# Reshaping a minibinder against a Maribacter ECF-type sigma factor sensor

The target is the sensor of an ECF-type sigma factor from Maribacter, possibly a single domain of it, and the binder is an 81-residue minibinder.

Target sequence: MNNYKNIAIVMLMLFTTTFIFGQRKPDKSKIRTLKVAYLTEQLEFTPTEAEAFWPIYNTYQDKMDAFRNKERNLIYGKTNDMETLSDQEVNSMLEDLIILEDEKNKVNKQFLKDIRKVISAKKTFLLLKSENGFKRHLLKQYRQKKANGQR

Starting binder: SDDDDDDDDDDDVDFSPEERQQILQPLQYLRSSLQQQLANGDNSEEVKDLLEVVESAIDDLENGGSNEDVYDALMIIYYLL

The two are predicted to dock like this:
Amino acid sequence: MNNYKNIAIVMLMLFTTTFIFGQRKPDKSKIRTLKVAYLTEQLEFTPTEAEAFWPIYNTYQDKMDAFRNKERNLIYGKTNDMETLSDQEVNSMLEDLIILEDEKNKVNKQFLKDIRKVISAKKTFLLLKSENGFKRHLLKQYRQKKANGQR
Amino acid sequence: SDDDDDDDDDDDVDFSPEERQQILQPLQYLRSSLQQQLANGDNSEEVKDLLEVVESAIDDLENGGSNEDVYDALMIIYYLL
């Protein structure tokens, strides 16, 4: 219980720091560049596949980022104690969560339908596994950079 | 070795001493929380990986790591959270 509250507070502080980064130099662009390189290598795109894939994938990522922002606003915008909210207010929050989950599901389903038209089913499945693969790749590169810098 | 990164015009990542403290304190709290999760038997790979990067970021802040190294670590932590 307390661990999740402490983690949430630290995440909020790190989110504030990330906002500062966005004003100076967005490291989001650095992570995005690394992900493009990773996916291009892992999925071995032909030029035709890449031309069709990236607009669809980038639109999907933008939509998922927007859903993450909506979820964050719902959670942190309702940081008051639940005991102060009426039953009607809590029901409205639950309805918003249901609507948000439905919208996410529609976007995820449409993304898979669109991507299957431009890359093979095998490459689509590899893309679904890519989030965990990219996390591992990112950590490996970070560890190697630290070991080579040796500071 | 022969790394001639003369970053005269590359001050895009420049943390003031106050900003470095604003970064350091939350990382110290996060480290303590992750250590407690491990002590309680929550030995997930995600907790171990996150703790490793958090400890590396704290080391950079305390031992003269560059602002770029600090920034890189923070972006990885954000992505892992």
């Amino acid at each position: 219980m307390n661990n999740y509250k402490n983690i949430a507070i630290v995440m909020l502080m790190l989110f504030t720091t990330t906002f500062i980064f966005g004003q100076r130099k967005p490291d989001k662009s650095k992570i995005r560049t690394l992900k493009v390189a990773y996916l291009t290598e892992q999925l071995e795109f032909t030029p035709t596949e890449a031309e069709a894939f990236w607009p669809i994938y980038n639109t999907y990522q933008d939509k998922m980022d927007a859903f993450r922002n909506k979820e964050r606003n719902l959670i942190y915008g309702k940081t008051n104690d639940m005991e102060t909210l009426s039953d009607q207010e809590v029901n409205s929050m639950l309805e918003d969560l249901i609507i948000l989950e439905d919208e996410k599901n529609k976007v995820n389903k449409q993304f898979l339908k669109d991507i299957r038209k431009v890359i093979s089913a095998k490459k689509t499945f590899l893309l679904l596994k890519s989030e965990n693969g990219f996390k591992r790749h990112l950590l490996k590169q970070y560890r190697q950079k630290k070991a080579n810098g040796q500071r | 070795s022969d790394d001639d990164d003369d970053d005269d015009d590359d001050d895009d990542v420049d943390f003031s001493p106050e900003e470095r403290q604003q970064i350091l304190q939350p990382l110290q709290y996060l480290r303590s929380s992750l250590q407690q999760q491990l002590a309680n038997g929550d030995n997930s790979e995600e907790v171990k990986d996150l703790l490793e990067v958090v400890e590396s970021a704290i080391d950079d802040l305390e031992n003269g790591g560059s602002n770029e190294d600090v920034y890189d670590a923070l972006m990885i932590i954000y992505y892992l959270l």

The starting site lies mainly against binder helices 2 and 3. On the target, it offers the ring of Tyr142, hydrophobic side chains such as Ile31, Leu138 and Leu139, and positive charges at Lys30, Arg143, Lys145 and Lys146.

All structures here are modeled, and every verdict on binding is a prediction from them, not a measurement. Each design is built from, and compared with, the best one so far, called the reference.

## 1. Ile76Val

Ile76Val scores about level with the reference. In helix 3, isoleucine rests against target Tyr142, and valine keeps that contact as the pose shifts. The extra carbon seems dispensable, but removing it gains nothing, so the starting binder remains the reference.

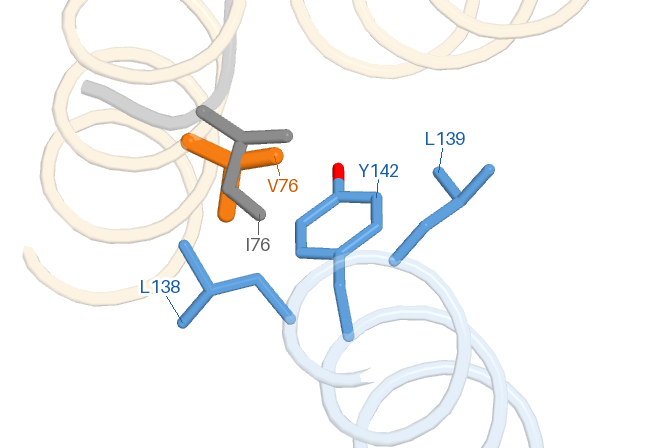
Ile76Val near target Leu138, Leu139 and Tyr142, with the old side chain gray, the new one orange and target residues blue. The close-ups each come from a single predicted structure, whose polar contacts are dashed; the description keeps to bonds found in a majority of the models.

## 2. Leu74Asp and Tyr78Phe

Together, Leu74Asp and Tyr78Phe score below the reference. In helix 3, Leu74 grazes target Phe21, whereas aspartate finds no lasting partner. Phe78 trades light contact with target Phe15 and Arg72 for packing against target Asp65, Arg68 and Asn69. The pose moves, and binder Asp14 loses its backbone hydrogen bond to target Arg24. A charge near a hydrophobic ring may be costly, though neither change is tested alone.

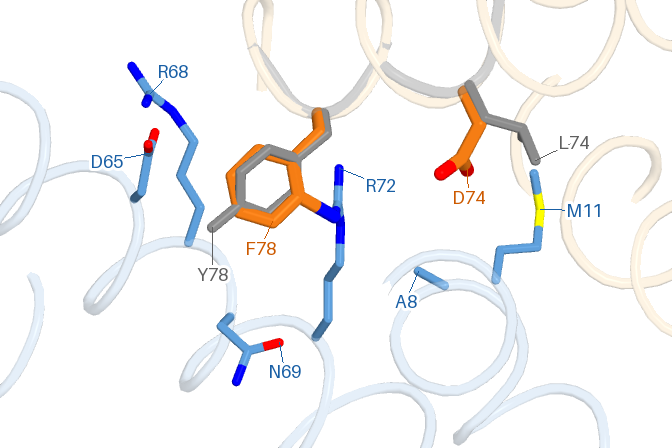
Leu74Asp and Tyr78Phe near target Met11, Asp65, Arg68 and Asn69, with the old binder overlaid on the new pose.

## 3. Asp72Thr and Tyr78Val

With Asp72Thr and Tyr78Val, the design roughly ties the reference and is set aside. Binder position 72, in helix 3, gives up salt bridges to target Lys30 and Lys145 and leans on target Tyr142 instead. Valine drops the faint contacts of binder Tyr78. The new packing may offset the lost bridges, or they may contribute little.

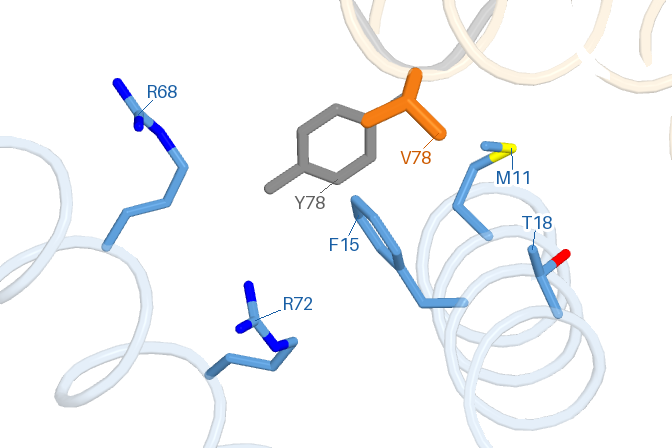
Tyr78Val beside target Phe15, Arg68 and Arg72.

## 4. Pro26Ile

Pro26Ile makes no real difference to the score. The helix 1 proline only brushes target Val10, while isoleucine settles against target Leu12 in a shifted pose. This hydrophobic pairing looks reasonable, but brings no predicted advantage and is not kept.

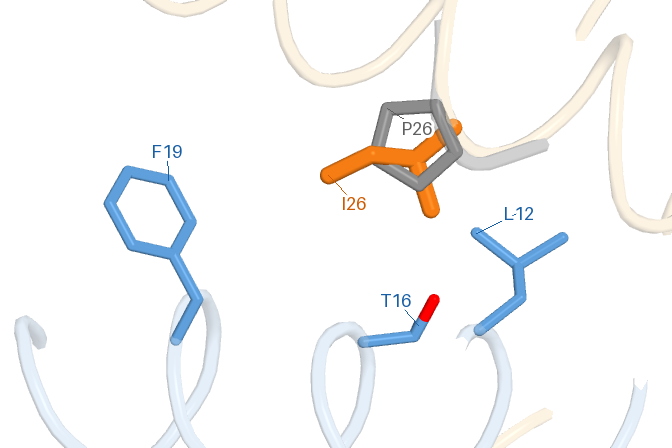
Pro26Ile with target Leu12, Thr16 and Phe19, the old binder superimposed on the new pose.

## 5. Met75Gln and Leu80Thr

Met75Gln with Leu80Thr scores below the reference. In helix 3, Met75 lies against target Asp27 and Ile31. Glutamine leaves Ile31, meets target Phe21 and hydrogen-bonds to the Asp27 backbone. Thr80 retains only a trace of leucine's contact with target Lys135. Lost hydrophobic packing plausibly outweighs the added hydrogen bonding, but the cost cannot be assigned to either change.

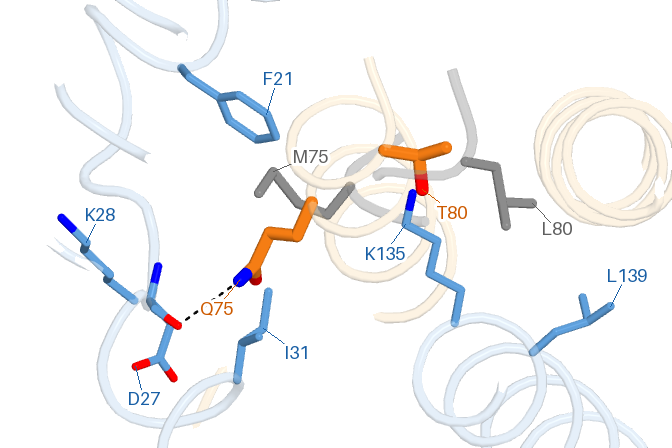
Met75Gln and Leu80Thr among target Phe21, Asp27, Ile31 and Lys135.

## 6. Pro26Leu and Gln37Leu

The helix 1 changes Pro26Leu and Gln37Leu score on a par with the reference, which stays. Leu26 reaches target Met13 in place of the light touch on Val10, while Leu37 loses glutamine's glancing contact with target Asn3 and Ile7. The backbone hydrogen bond from binder Asp14 also disappears. Small gains and losses may cancel.

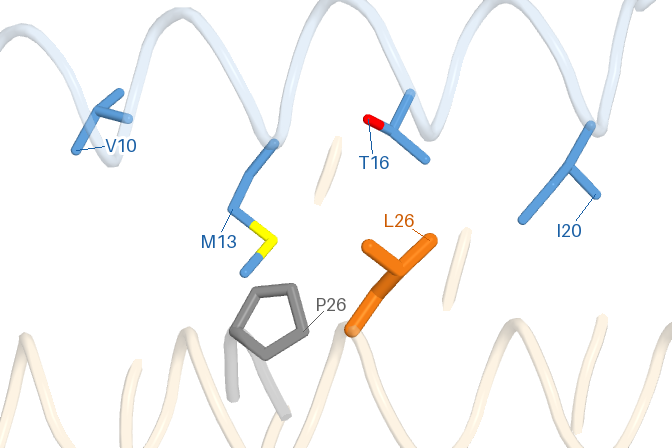
Pro26Leu near target Val10, Met13 and Thr16.

## 7. Val53Ala

Val53Ala drops the score below the reference. From helix 2, valine presses against target Tyr142, but alanine merely skims target Leu139. The binder shifts and loses hydrogen bonds from its Ser56 and Asp14. New contacts, including a salt bridge from binder Asp59 to target Lys146, do not compensate. Valine's bulk probably helps seat the helix against the ring in this pose.

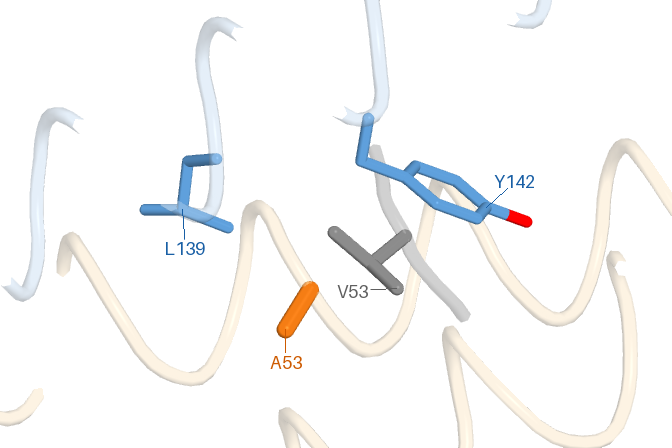
Val53Ala beside target Leu139 and Tyr142.

## 8. Glu52Thr and Tyr71Ile

The design carrying Glu52Thr and Tyr71Ile scores below the reference. In helix 2, threonine loses glutamate's packing and salt bridge with target Arg143. In helix 3, Tyr71 contacts target Phe21 and Asp27 and hydrogen-bonds to the latter's backbone, while isoleucine just grazes target Arg24. Both changes remove well-matched interactions, so either could be responsible.

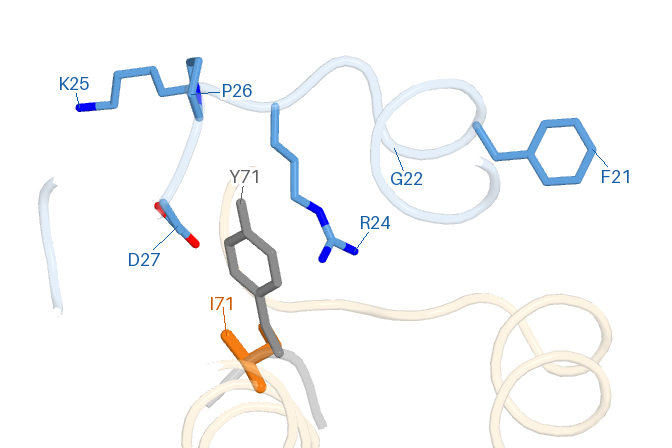
Tyr71Ile along the target loop containing Phe21, Arg24 and Asp27.

## 9. Ser56Gly and Tyr78Asp

Ser56Gly plus Tyr78Asp scores above the reference, and both changes carry forward. Asp78 turns a marginal contact with target Arg72 into a salt bridge. In helix 2, Gly56 gives up serine's hydrogen bond and most of its packing with target Tyr142, while binder Asp59 gains a salt bridge to target Lys146. Better charge pairing is a likely explanation, although the credit belongs to the pair.

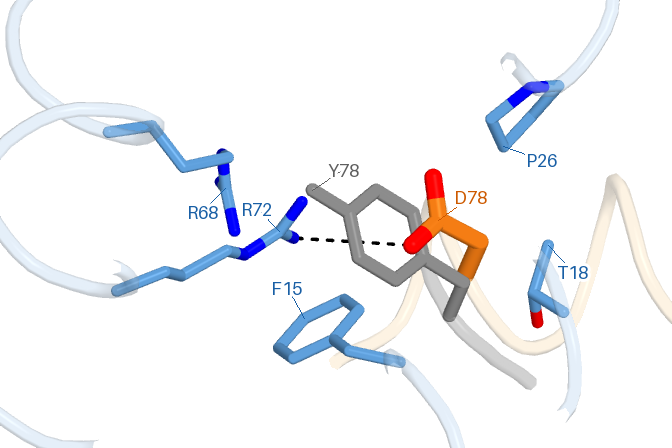
Tyr78Asp with target Phe15, Arg68 and Arg72.

## 10. Gln22Ser

Gln22Ser scores about the same as the new reference and is not adopted. Neither side chain at this helix 1 position holds a contact with the target, which probably explains the indifference.

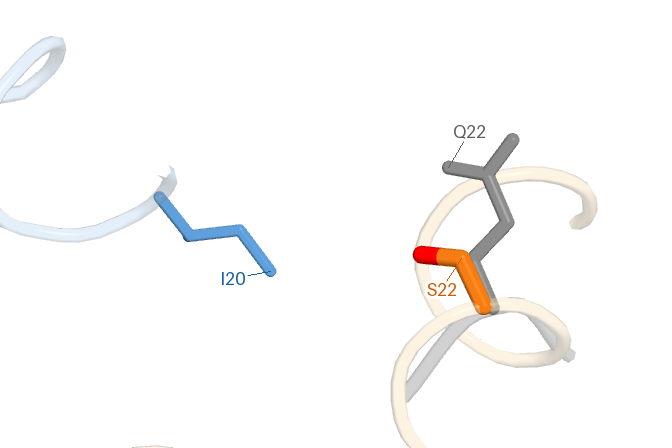
Gln22Ser shown with target Ile20.

## 11. Asp69Leu

After Asp69Leu, the score is essentially unchanged, and the reference stands. This helix 3 position swaps a salt bridge to target Lys145 for packing against Lys145 and Lys146 as the pose adjusts. Lysine has a long hydrocarbon stem beneath its charge, so either kind of partner may serve.

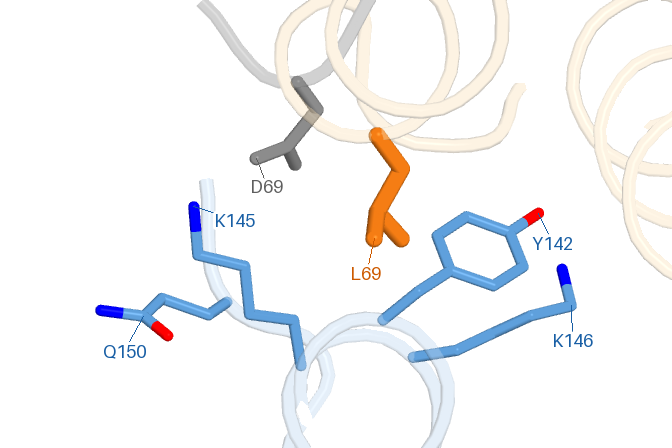
Asp69Leu near target Tyr142, Lys145 and Lys146.

## 12. Glu52Arg and Leu81Phe

Combining Glu52Arg with Leu81Phe gives a score below the reference. Arg52 still touches target Arg143, but like charges now replace the salt bridge. At the binder's C-terminus, Phe81 exchanges faint contacts for packing against target Ile7 and Met11. The pose shifts, separating binder Asp59 from target Lys146 and binder Tyr71 from target Asp27. Repulsion is a natural suspect, though the larger ring could contribute.

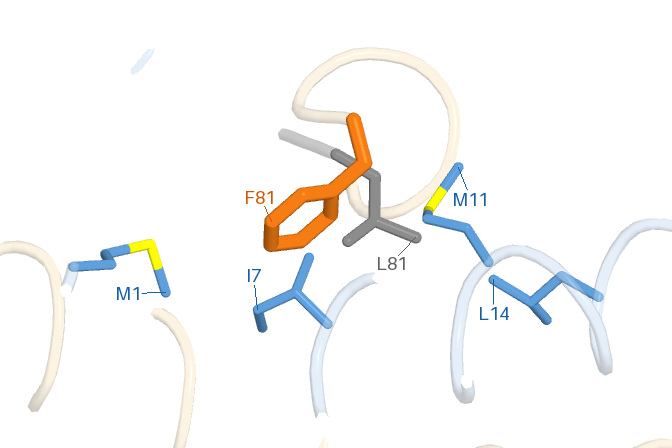
Leu81Phe beside target Ile7, Met11 and Leu14.

## 13. Pro26Asn and Glu52Tyr

Pro26Asn and Glu52Tyr score roughly even with the reference and are left behind. Asn26 lightly meets target Leu12 and Thr16, where proline has no stable contact. Tyr52 loses the salt bridge but lies against target Tyr142 and Arg143 in a shifted pose. Aromatic packing may therefore substitute for charge pairing here.

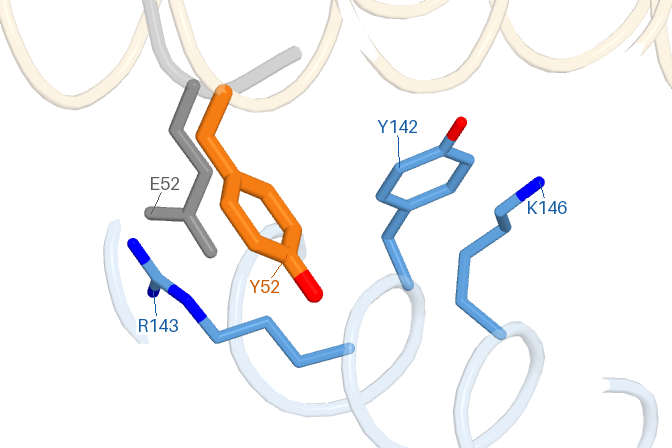
Glu52Tyr with target Tyr142, Arg143 and Lys146.

## 14. Asp72Trp and Met75Gln

Asp72Trp with Met75Gln scores above the reference and replaces it. Trp72 gives up the salt bridges to target Lys30 and Lys145 and spreads across target Lys30, Ile31, Leu34 and Leu138. Gln75 only skims target Lys30 and Ile31, where methionine packs. As the pose shifts, binder Gly56 gains a backbone hydrogen bond to target Lys146.

Covering a hydrophobic patch with the large indole ring is a plausible source of the gain. However, neither change is isolated, and glutamine might help by making room.

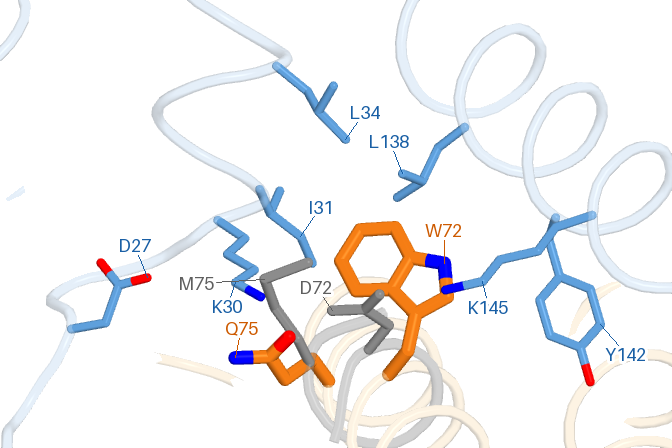
Asp72Trp and Met75Gln among target Lys30, Ile31, Leu34 and Leu138.

## 15. Pro26Thr and Glu68Asp

Pro26Thr and Glu68Asp leave the score about where it is, so neither is kept. Binder position 26 moves from target Leu14 to Thr16, and the shorter Asp68 in helix 3 loses a slight contact with target Lys145. Elsewhere, binder Ile23 meets target Ile20 while binder Glu19 leaves target Phe21. The interface seems to rearrange without net benefit.

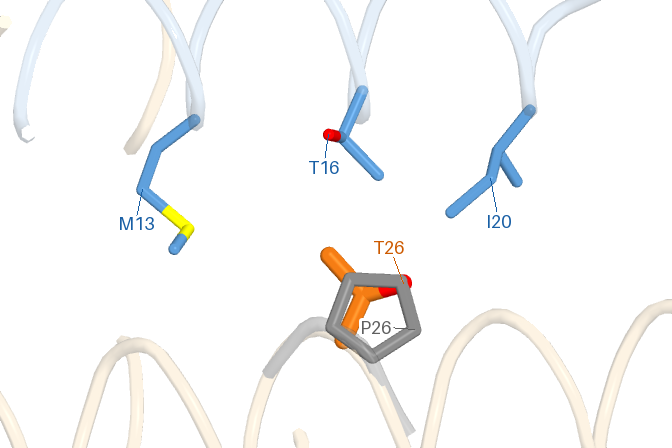
Pro26Thr near target Met13, Thr16 and Ile20, with the old binder laid over the new pose.

## 16. Ile77Phe

Ile77Phe scores above the reference and carries forward. In helix 3, isoleucine hardly reaches target Met11, whereas phenylalanine nestles against target Ala8, Met11 and Leu12. The larger ring appears to fill unused hydrophobic space.

The accompanying shift may help too: binder Phe15, Glu19 and Ile23 now meet target Ile20, Phe19 and Phe15, respectively. Some contacts go, including that of binder Val53 with target Tyr142.

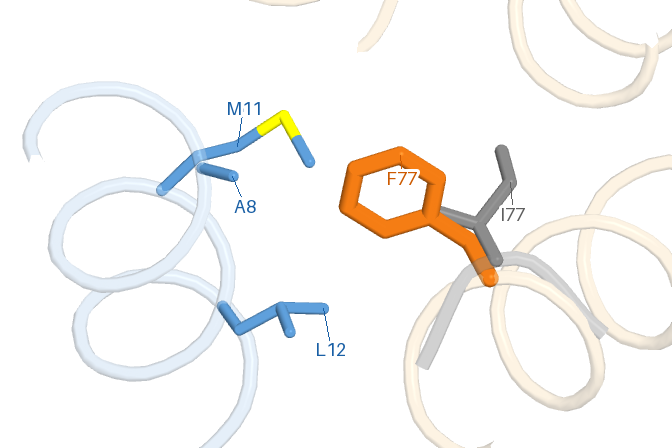
Ile77Phe beside target Ala8, Met11 and Leu12.

## 17. Leu80Tyr

Leu80Tyr scores far below the reference. The local contacts do not explain this: at the end of helix 3, tyrosine keeps leucine's packing with target Lys135 and Leu139 and adds a backbone hydrogen bond to Lys135. Farther away, however, binder Ile23 loses target Phe15, and binder Pro26 and Leu27 lose target Met11. Accommodating the ring may pull helix 1 off its hydrophobic partners.

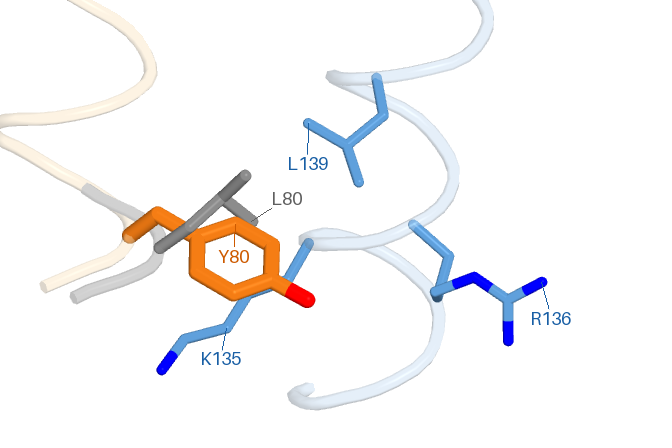
Leu80Tyr with target Lys135, Arg136 and Leu139.

## 18. Glu19Met

With Glu19Met, the score falls below the reference. The helix 1 glutamate rests against target Phe19, while methionine only brushes target Ile20 and Gln23. The pose moves, and binder Phe15, Ile23 and Pro26 lose packing as well. That wider loosening probably accounts for the drop, even though methionine looks suited to so hydrophobic a neighborhood.

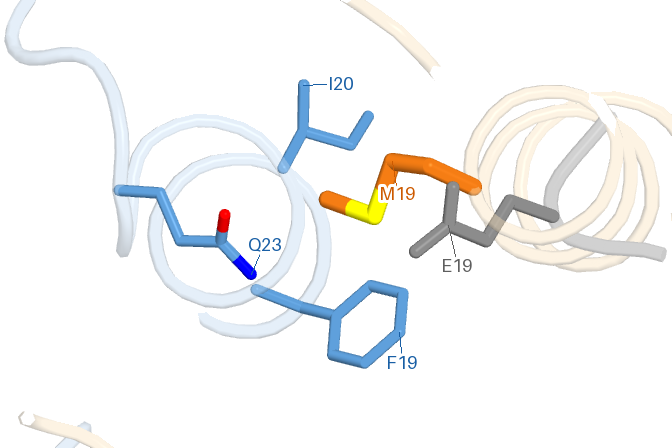
Glu19Met near target Phe19, Ile20 and Gln23.

## What this target wants from a binder

The best overall is design 16, which carries Ser56Gly, Asp72Trp, Met75Gln, Ile77Phe and Tyr78Asp. It scores far above the start, and its interface is predicted with confidence.

Final binder: SDDDDDDDDDDDVDFSPEERQQILQPLQYLRSSLQQQLANGDNSEEVKDLLEVVEGAIDDLENGGSNEDVYWALQIFDYLL

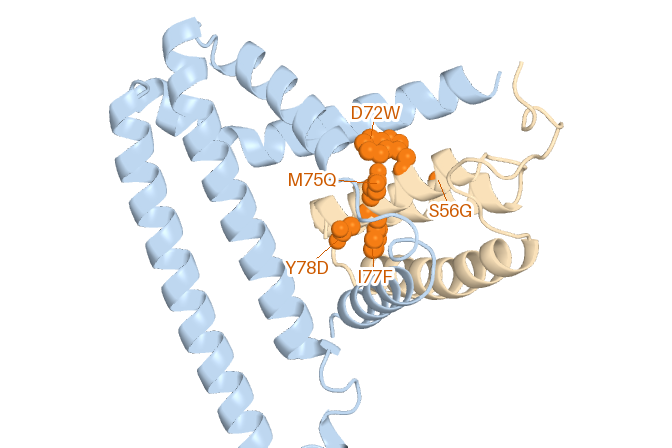
The whole final complex, with the target pale blue, the binder pale orange and side chains that differ from the start as orange spheres.

The predictions favor large hydrophobic side chains along binder helix 3. Phe77, against target Ala8, Met11 and Leu12, has the clearest support because its gain comes from a single change. Trp72, introduced alongside Gln75, covers the patch around target Ile31, Leu34 and Leu138. Binder Tyr71 and Tyr79 combine packing with hydrogen bonds, and position 80 does best with leucine among the residues tried. Binder Ile23, Leu27 and Leu30 extend the hydrophobic face onto the target's N-terminal helix.

Around this core, the models favor acids facing the target's basic residues: binder Asp78 with Arg68 and Arg72, binder Glu45 and Asp49 with Arg136, binder Glu52 with Arg143, and binder Asp59 and Asp60 with Lys146. Binder positions 22, 26, 69 and 76 tolerate the substitutions tried.

The predictions argue most strongly against tyrosine at binder position 80, and also against methionine at 19 and, in the starting pose, alanine at 53. Paired changes suggest, less firmly, avoiding a positive charge at 52, an acid at 74 and loss of the ring at 71. Throughout, they favor a new local contact only when the interface as a whole holds up.